Design review of a minibinder against a CheY-like chemotaxis protein

The target, a CheY-like chemotaxis protein from Alphaproteobacteria: MTMPEPLRGLRLFVVEDEALVAMLLEQMLEDLGCEVVSLAGTVGQALDQVEKVAPRVDAAILDVNLGGERVYPVADALAAHDIPFLFATGYGPSGLDDRYPDSTVLSKPYVEATLVNALLQVRAG

The starting binder, 63 residues: PPPASRRRLSRREVEYYVRLLLRAAERGEDPREVMLAADPGISERNFELLVQHARYLARRAAR

Here is the predicted structure of the unmutated complex.
Amino acid sequence: MTMPEPLRGLRLFVVEDEALVAMLLEQMLEDLGCEVVSLAGTVGQALDQVEKVAPRVDAAILDVNLGGERVYPVADALAAHDIPFLFATGYGPSGLDDRYPDSTVLSKPYVEATLVNALLQVRAG
Amino acid sequence: PPPASRRRLSRREVEYYVRLLLRAAERGEDPREVMLAADPGISERNFELLVQHARYLARRAAR
């Protein structure tokens, strides 16, 4: 490592309902030098956490599919706190509608290179 | 008919199964055989994701 990674020290809020997926994502983010400040598995948990962690979070990763719940209330709460975010979508057709047309979108499965690119886009605003 | 499995793995189960699969790889054992012995009801989706996770950690350690 000849210089600090551009993502080193980035503090993230992650919303992902499946532990199997979330734990791999956490490991990838940790390897990139990021900190996962909080992880939420449901929209309700995420909403409870946004207000508590907002001062300690630089950006968020929002899984579009939260066990049949829509993630948009969480996105709205993050926007209200001026926290940038990206959406993670599954394999098939995107479940995103037009509420956040300029948001960065990341396709699952999580791959380190595409994760880096998406996070750099979110930071650059 | 109901889905084959609705079981979501806990963080502890994921940790245990990933370690199991890593050890299986070190011993040259078939990951499917090892996994089915530990969890006969594992869904194909969960098995594939566990293998992906174990392979990520193995590649990470080899770097």

The site is a helical stretch of the target. A19, L20, V21, M23, L24 and M28 form a hydrophobic face, with D17 and E18 in a loop at one end and Q27, E30 and D31 at the other. The binder meets it mainly through helix 3, helped by helix 1 and a nearby loop.

All structures and effects on binding here are computational predictions, and none is measured. Edits always refer to binder residues, and the parent sequence is the best design so far.

1. L9Q+R11W+R60H. Loop residue L9 grazes target A19 and L20. R11 in helix 1 lies against target M23 and pairs with E26, while R60 in helix 3 forms a salt bridge with target D31. This form is predicted to perform far worse than the parent sequence. It has no reliable bound structure. Removing two arginines that face acidic residues is a plausible cause, though the edits cannot be separated.

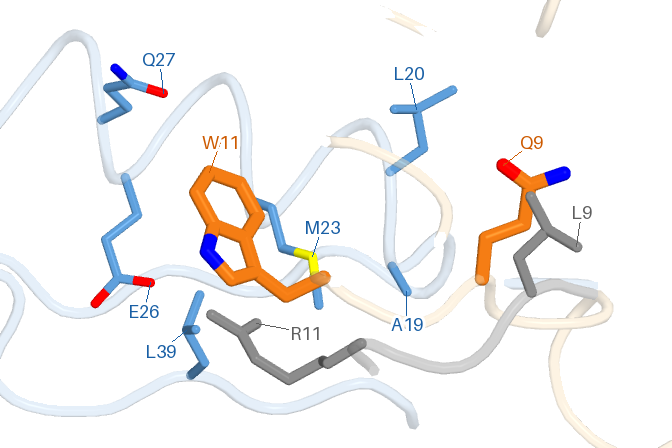
R11W and L9Q near target A19, L20, M23 and E26, with old side chains gray, new ones orange and target residues blue. Throughout, dashed lines are the polar contacts of just the one model drawn; the text counts only contacts that most of the models share.

2. R8Y+V14W. Loop residue R8 pairs with target D17 and rests on E18, and V14 in helix 1 sits against target L20 and M23. The variant performs far worse than the parent sequence in the prediction. The model cannot place it with confidence. Tryptophan may be too large for the space valine fills, and tyrosine cannot keep the salt bridge.

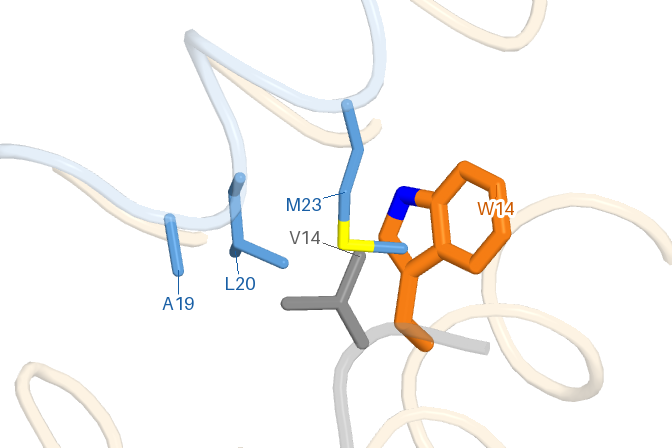
V14W beside target A19, L20 and M23.

3. E15D+Y56K+R63K. E15 in helix 1 touches target M23. Y56 in helix 3 covers target L24, Q27 and M28 and hydrogen-bonds to D31, and the terminal R63 pairs with target E112. Following these edits, the binder is expected to bind more weakly. Its placement is uncertain, but a charged lysine is probably a poor substitute for a ring lying over leucine and methionine.

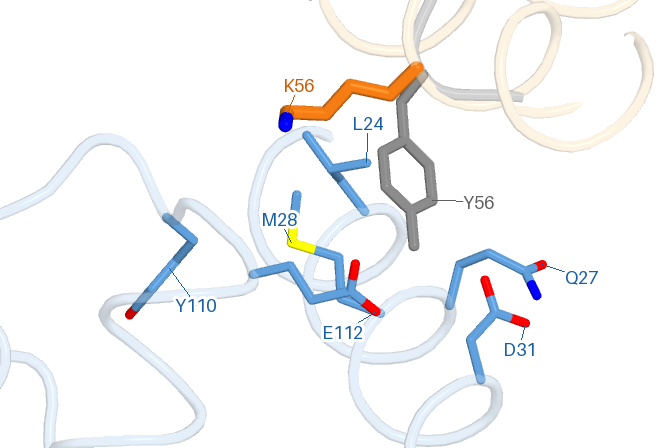
Y56K, laid onto the earlier design's pose, near target L24, Q27, M28 and D31.

4. R45Y+L57F. Both positions are in helix 3, where R45 forms a salt bridge with target E18 and L57 leans on target Q27. The pair yields a binder predicted to grip far less firmly than the parent sequence. No dependable complex emerges. Tyrosine gives up the charge that complements target E18, and phenylalanine may crowd the helix against the target.

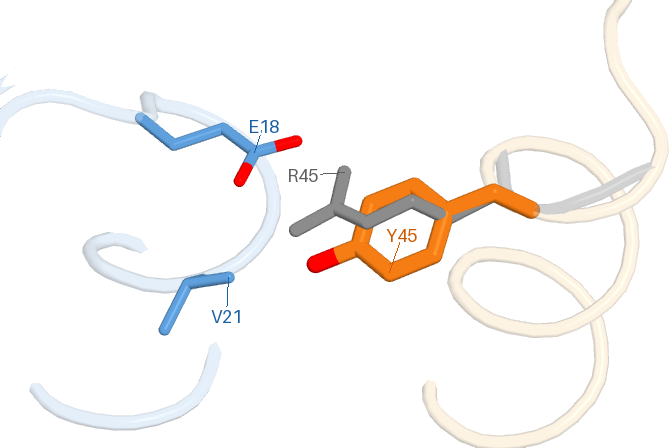
R45Y, laid onto the earlier design's pose, near target E18 and V21.

5. P3L+R8H+L57I. P3, in the opening loop, makes no lasting contact. R8 engages target D17 and E18, and L57 meets target Q27. The computed verdict is beneficial, and this design becomes the parent sequence. L3 stays off the target, H8 keeps the packing on target E18 but loses the D17 salt bridge, and I57 still meets target Q27. That salt bridge appears dispensable, but the contacts do not explain the gain.

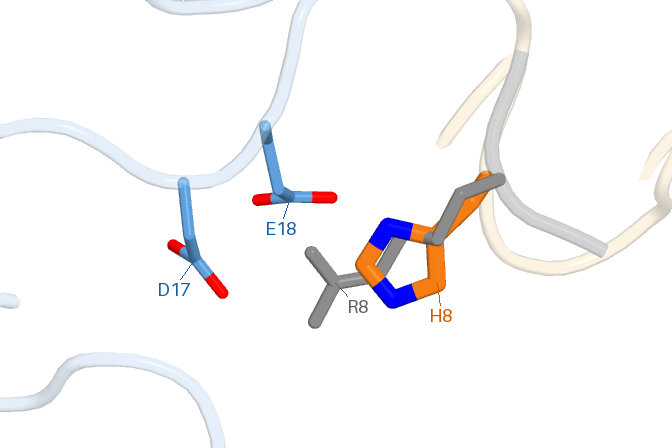
R8H beside target D17 and E18.

6. R45K+H53Q+R60L. Along helix 3, R45 pairs with target E18, H53 lies on target M23 and L24, and R60 pairs with target D31. This form is predicted to perform far worse than the parent sequence. The model finds no convincing way to dock it. Leucine removes a charge pairing, glutamine offers a polar amide to a hydrophobic patch, and lysine lacks arginine's reach. Any of these could contribute.

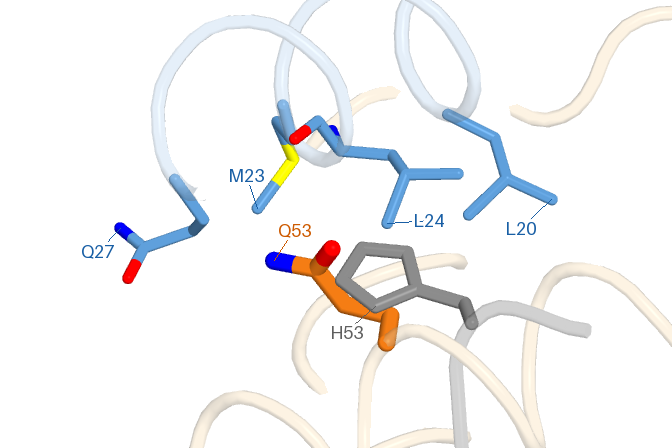
H53Q near target L20, M23, L24 and Q27.

7. V14M+R60S. V14 is tucked against target L20 and M23, and R60 holds its salt bridge to target D31. The variant is computed to perform far worse than the parent sequence. Its bound position is unresolved. Serine is too short and uncharged to replace arginine, and methionine, like tryptophan earlier, may overfill position 14.

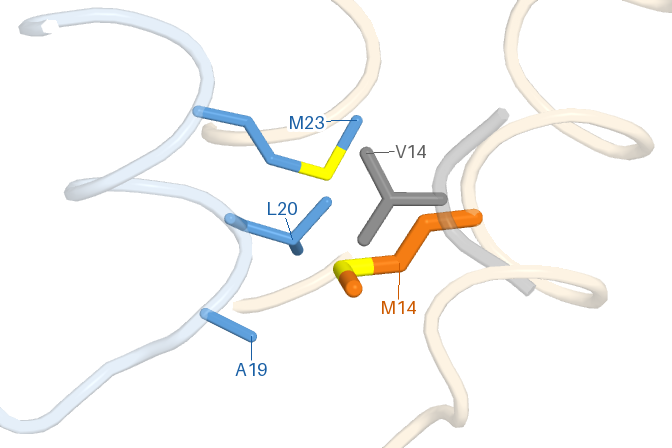
V14M beside target A19, L20 and M23.

8. S5K+Y56I. Loop residue S5 has no stable contact, while Y56 spans target L24, Q27 and M28 and hydrogen-bonds to D31. Following these edits, predicted binding is stronger, and both are carried forward. K5 remains out of contact. I56 packs against target Q27, M28 and D31, giving up L24 and the hydrogen bond.

Other side chains rearrange. Binder R59 gains salt bridges with target D31 and E112, and R60 trades its D31 salt bridge for one with E30 and hydrogen-bonds to Q27. In helix 1, R11 releases target E26 and E15 eases off M23. The compact isoleucine may let helix 3 settle better against the acidic end of the site, although a contribution from S5K cannot be excluded.

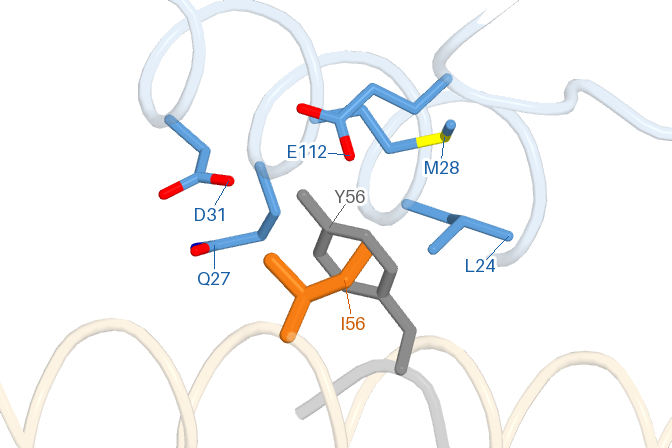
Y56I among target L24, Q27, M28, D31 and E112.

9. L49E+R60K. L49 in helix 3 rests on target L20. R60 hydrogen-bonds to target Q27, pairs with E30 and lies against D31. These edits yield a binder expected to grip far less firmly than the parent sequence. No trustworthy pose results. A carboxylate pressed against leucine is likely costly, and lysine keeps the charge but lacks the broad guanidinium group that can engage several partners.

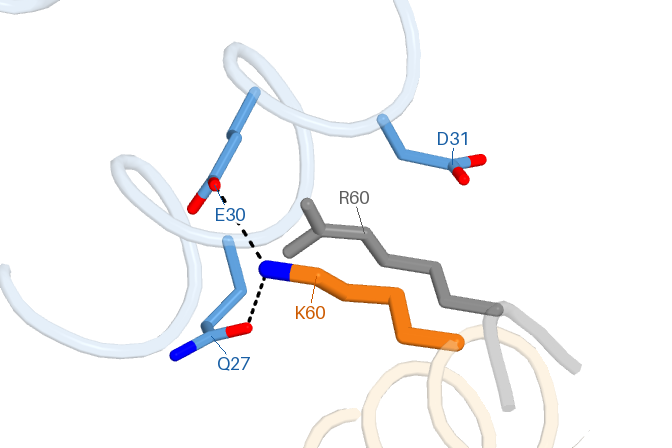
R60K near target Q27, E30 and D31.

10. E15A+R59Y. E15 only brushes target M23, while R59 in helix 3 pairs with target D31 and E112. The computed verdict is detrimental. A15 still brushes target M23, but Y59 makes no persistent contact. Binder R60 also loses its hydrogen bond to target Q27, although R11 regains target E26. The loss may reflect disruption of the polar network at the end of helix 3, but neither edit is tested alone.

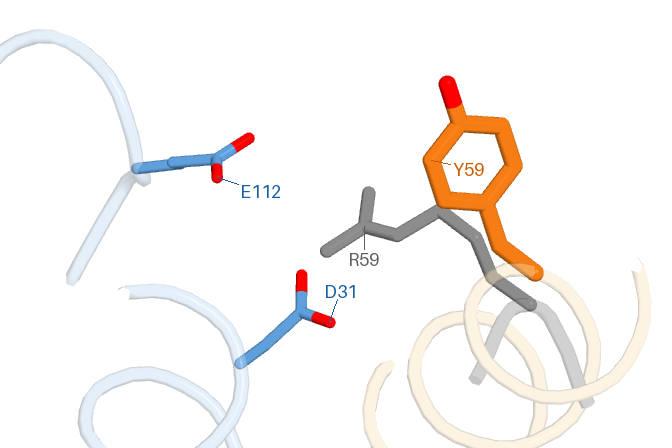
R59Y near target D31 and E112.

11. E15D+L49F+I56V. E15 skims target M23, L49 sits on target L20, and I56 meets target Q27, M28 and D31. This form is predicted to perform far worse than the parent sequence. D15 changes little, and F49 spreads across target L20, V21, L24 and P109. However, V56 keeps only target M28, and binder R45 ends up close to the like-charged target K108. Thinner packing at 56 and charge repulsion may outweigh the ring's wider reach.

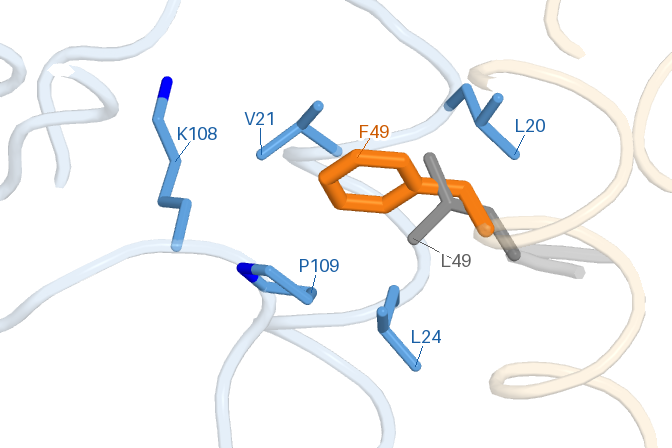
L49F among target L20, V21, L24, K108 and P109.

12. R60Y+R63N. R60 engages target Q27, E30 and D31, and R63 now forms a salt bridge with target D31. The variant is modelled as performing worse than the parent sequence. Y60 merely rests on target D31, and N63 has no sustained contact. Two neutral side chains probably complement this acidic patch less well than the arginines do.

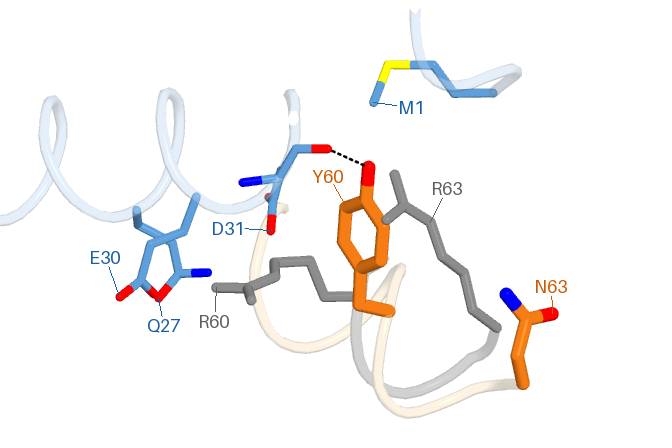
R60Y and R63N near target Q27, E30 and D31.

13. V14T+H53V. V14 lies against target L20 and M23, and H53 against target M23, L24 and Q27. Following these edits, the binder is predicted to bind more strongly, and this design becomes the parent sequence. T14, close to valine in shape, keeps the same partners, and V53 keeps target M23 and L24. Binder Q52 leaves target L24, and R59 releases target E112. A small nonpolar side chain may suit the patch under 53 better than histidine does, but the credit cannot be divided.

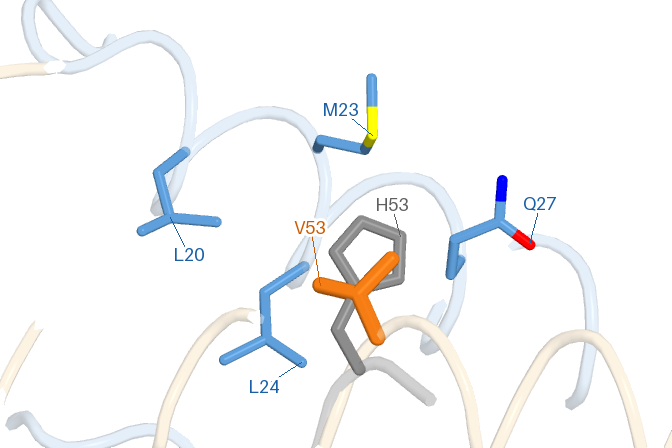
H53V near target L20, M23, L24 and Q27.

14. N46I+R60W. N46 in helix 3 touches target L20, and R60 works across target Q27, E30 and D31. The pair yields a binder with a far weaker predicted grip than the parent sequence. The model gives no credible complex. Isoleucine might seem a good neighbor for leucine, but any benefit could be hidden by the bulky, uncharged tryptophan facing two carboxylates.

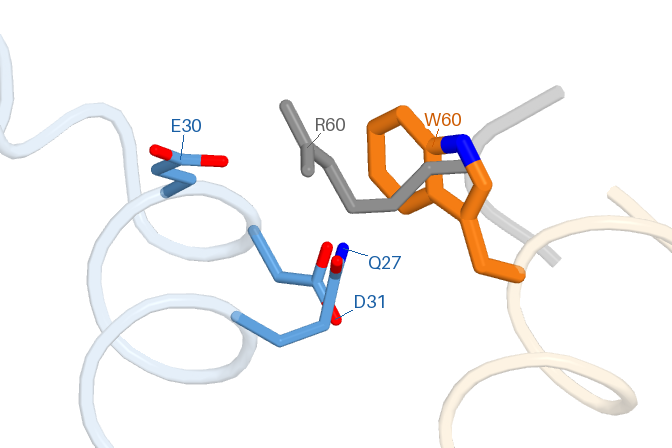
R60W near target Q27, E30 and D31.

15. S10T+M35I+R59A. Loop residue S10 grazes target A19, M35 in helix 2 is away from the interface, and R59 pairs with target D31. The computed verdict is inconsequential, and the parent sequence stays. T10 and I35 behave like their predecessors, while A59 loses contact. Binder R60 takes up a salt bridge with target D31 and a hydrogen bond to the Q27 backbone, and R11 settles on target A19. R60 may compensate for the missing charge, so losing R59 is unlikely to be the whole explanation for design 10.

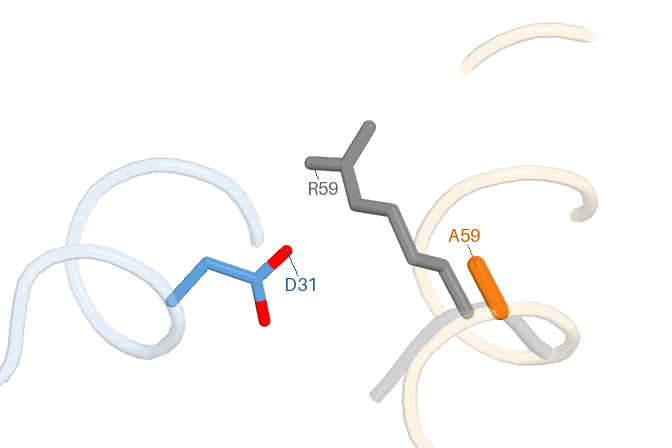
R59A beside target D31.

16. R11Y+R60H. R11 lightly touches target A19, while R60 hydrogen-bonds to target Q27, pairs with E30 and lies against D31. This form is predicted to perform far worse than the parent sequence. Y11 reaches target M23. H60 packs against target E30 and D31 and hydrogen-bonds to D31, but the salt bridge and the Q27 hydrogen bond disappear. Binder I56 also loses target D31. A short, mostly neutral histidine probably cannot stand in for arginine here.

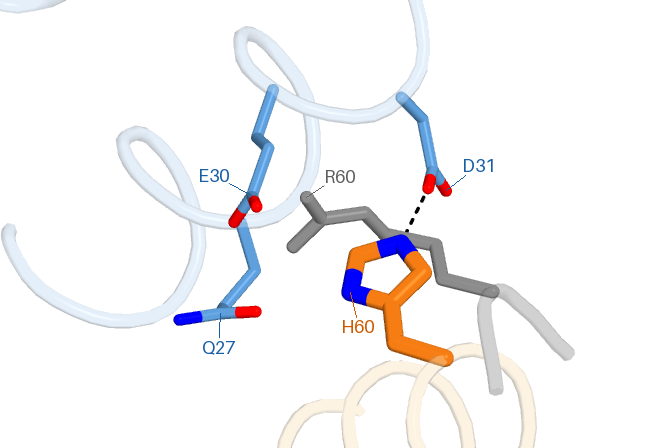
R60H near target Q27, E30 and D31.

The best design is number 13, which carries P3L+S5K+R8H+V14T+H53V+Y56I+L57I. It is predicted to bind far better than the starting binder, with a confidently modelled interface.

Its sequence: PPLAKRRHLSRRETEYYVRLLLRAAERGEDPREVMLAADPGISERNFELLVQVARIIARRAAR

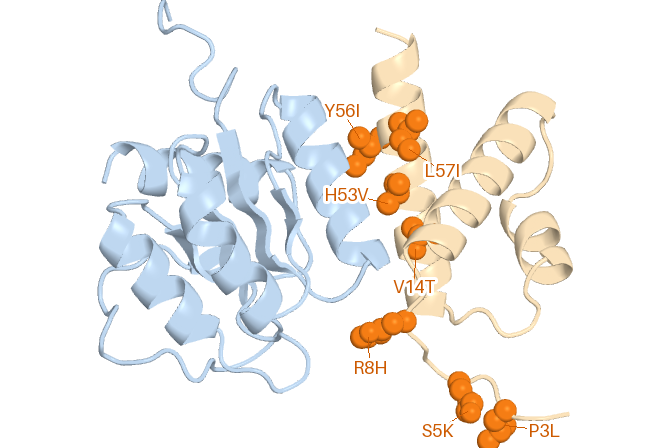
The final complex, with the target pale blue, the binder pale orange and side chains that differ from the start as orange spheres.

The predictions favor compact side chains along the target's hydrophobic face, with positive charge at both ends. Binder T14, N46, L49 and L50 surround target L20, T14 and V53 cover target M23, and V53 also meets L24. Binder I56 and I57 rest against target Q27, with I56 extending to M28 and D31. Designs with larger residues at 14, glutamate or phenylalanine at 49, glutamine at 53, lysine or valine at 56, or phenylalanine at 57 all fare worse.

At one end, the predictions favor keeping binder R45 opposite target E18, while histidine serves at position 8. At the other, they favor R60 against target Q27, E30 and D31, supported by R63 and the more dispensable R59. Every design that replaces R45 or R60 loses ground, even with lysine. Because each substitution comes with other edits, these are patterns and not isolated effects, but they argue for retaining those two arginines and avoiding added bulk or charge over the hydrophobic center.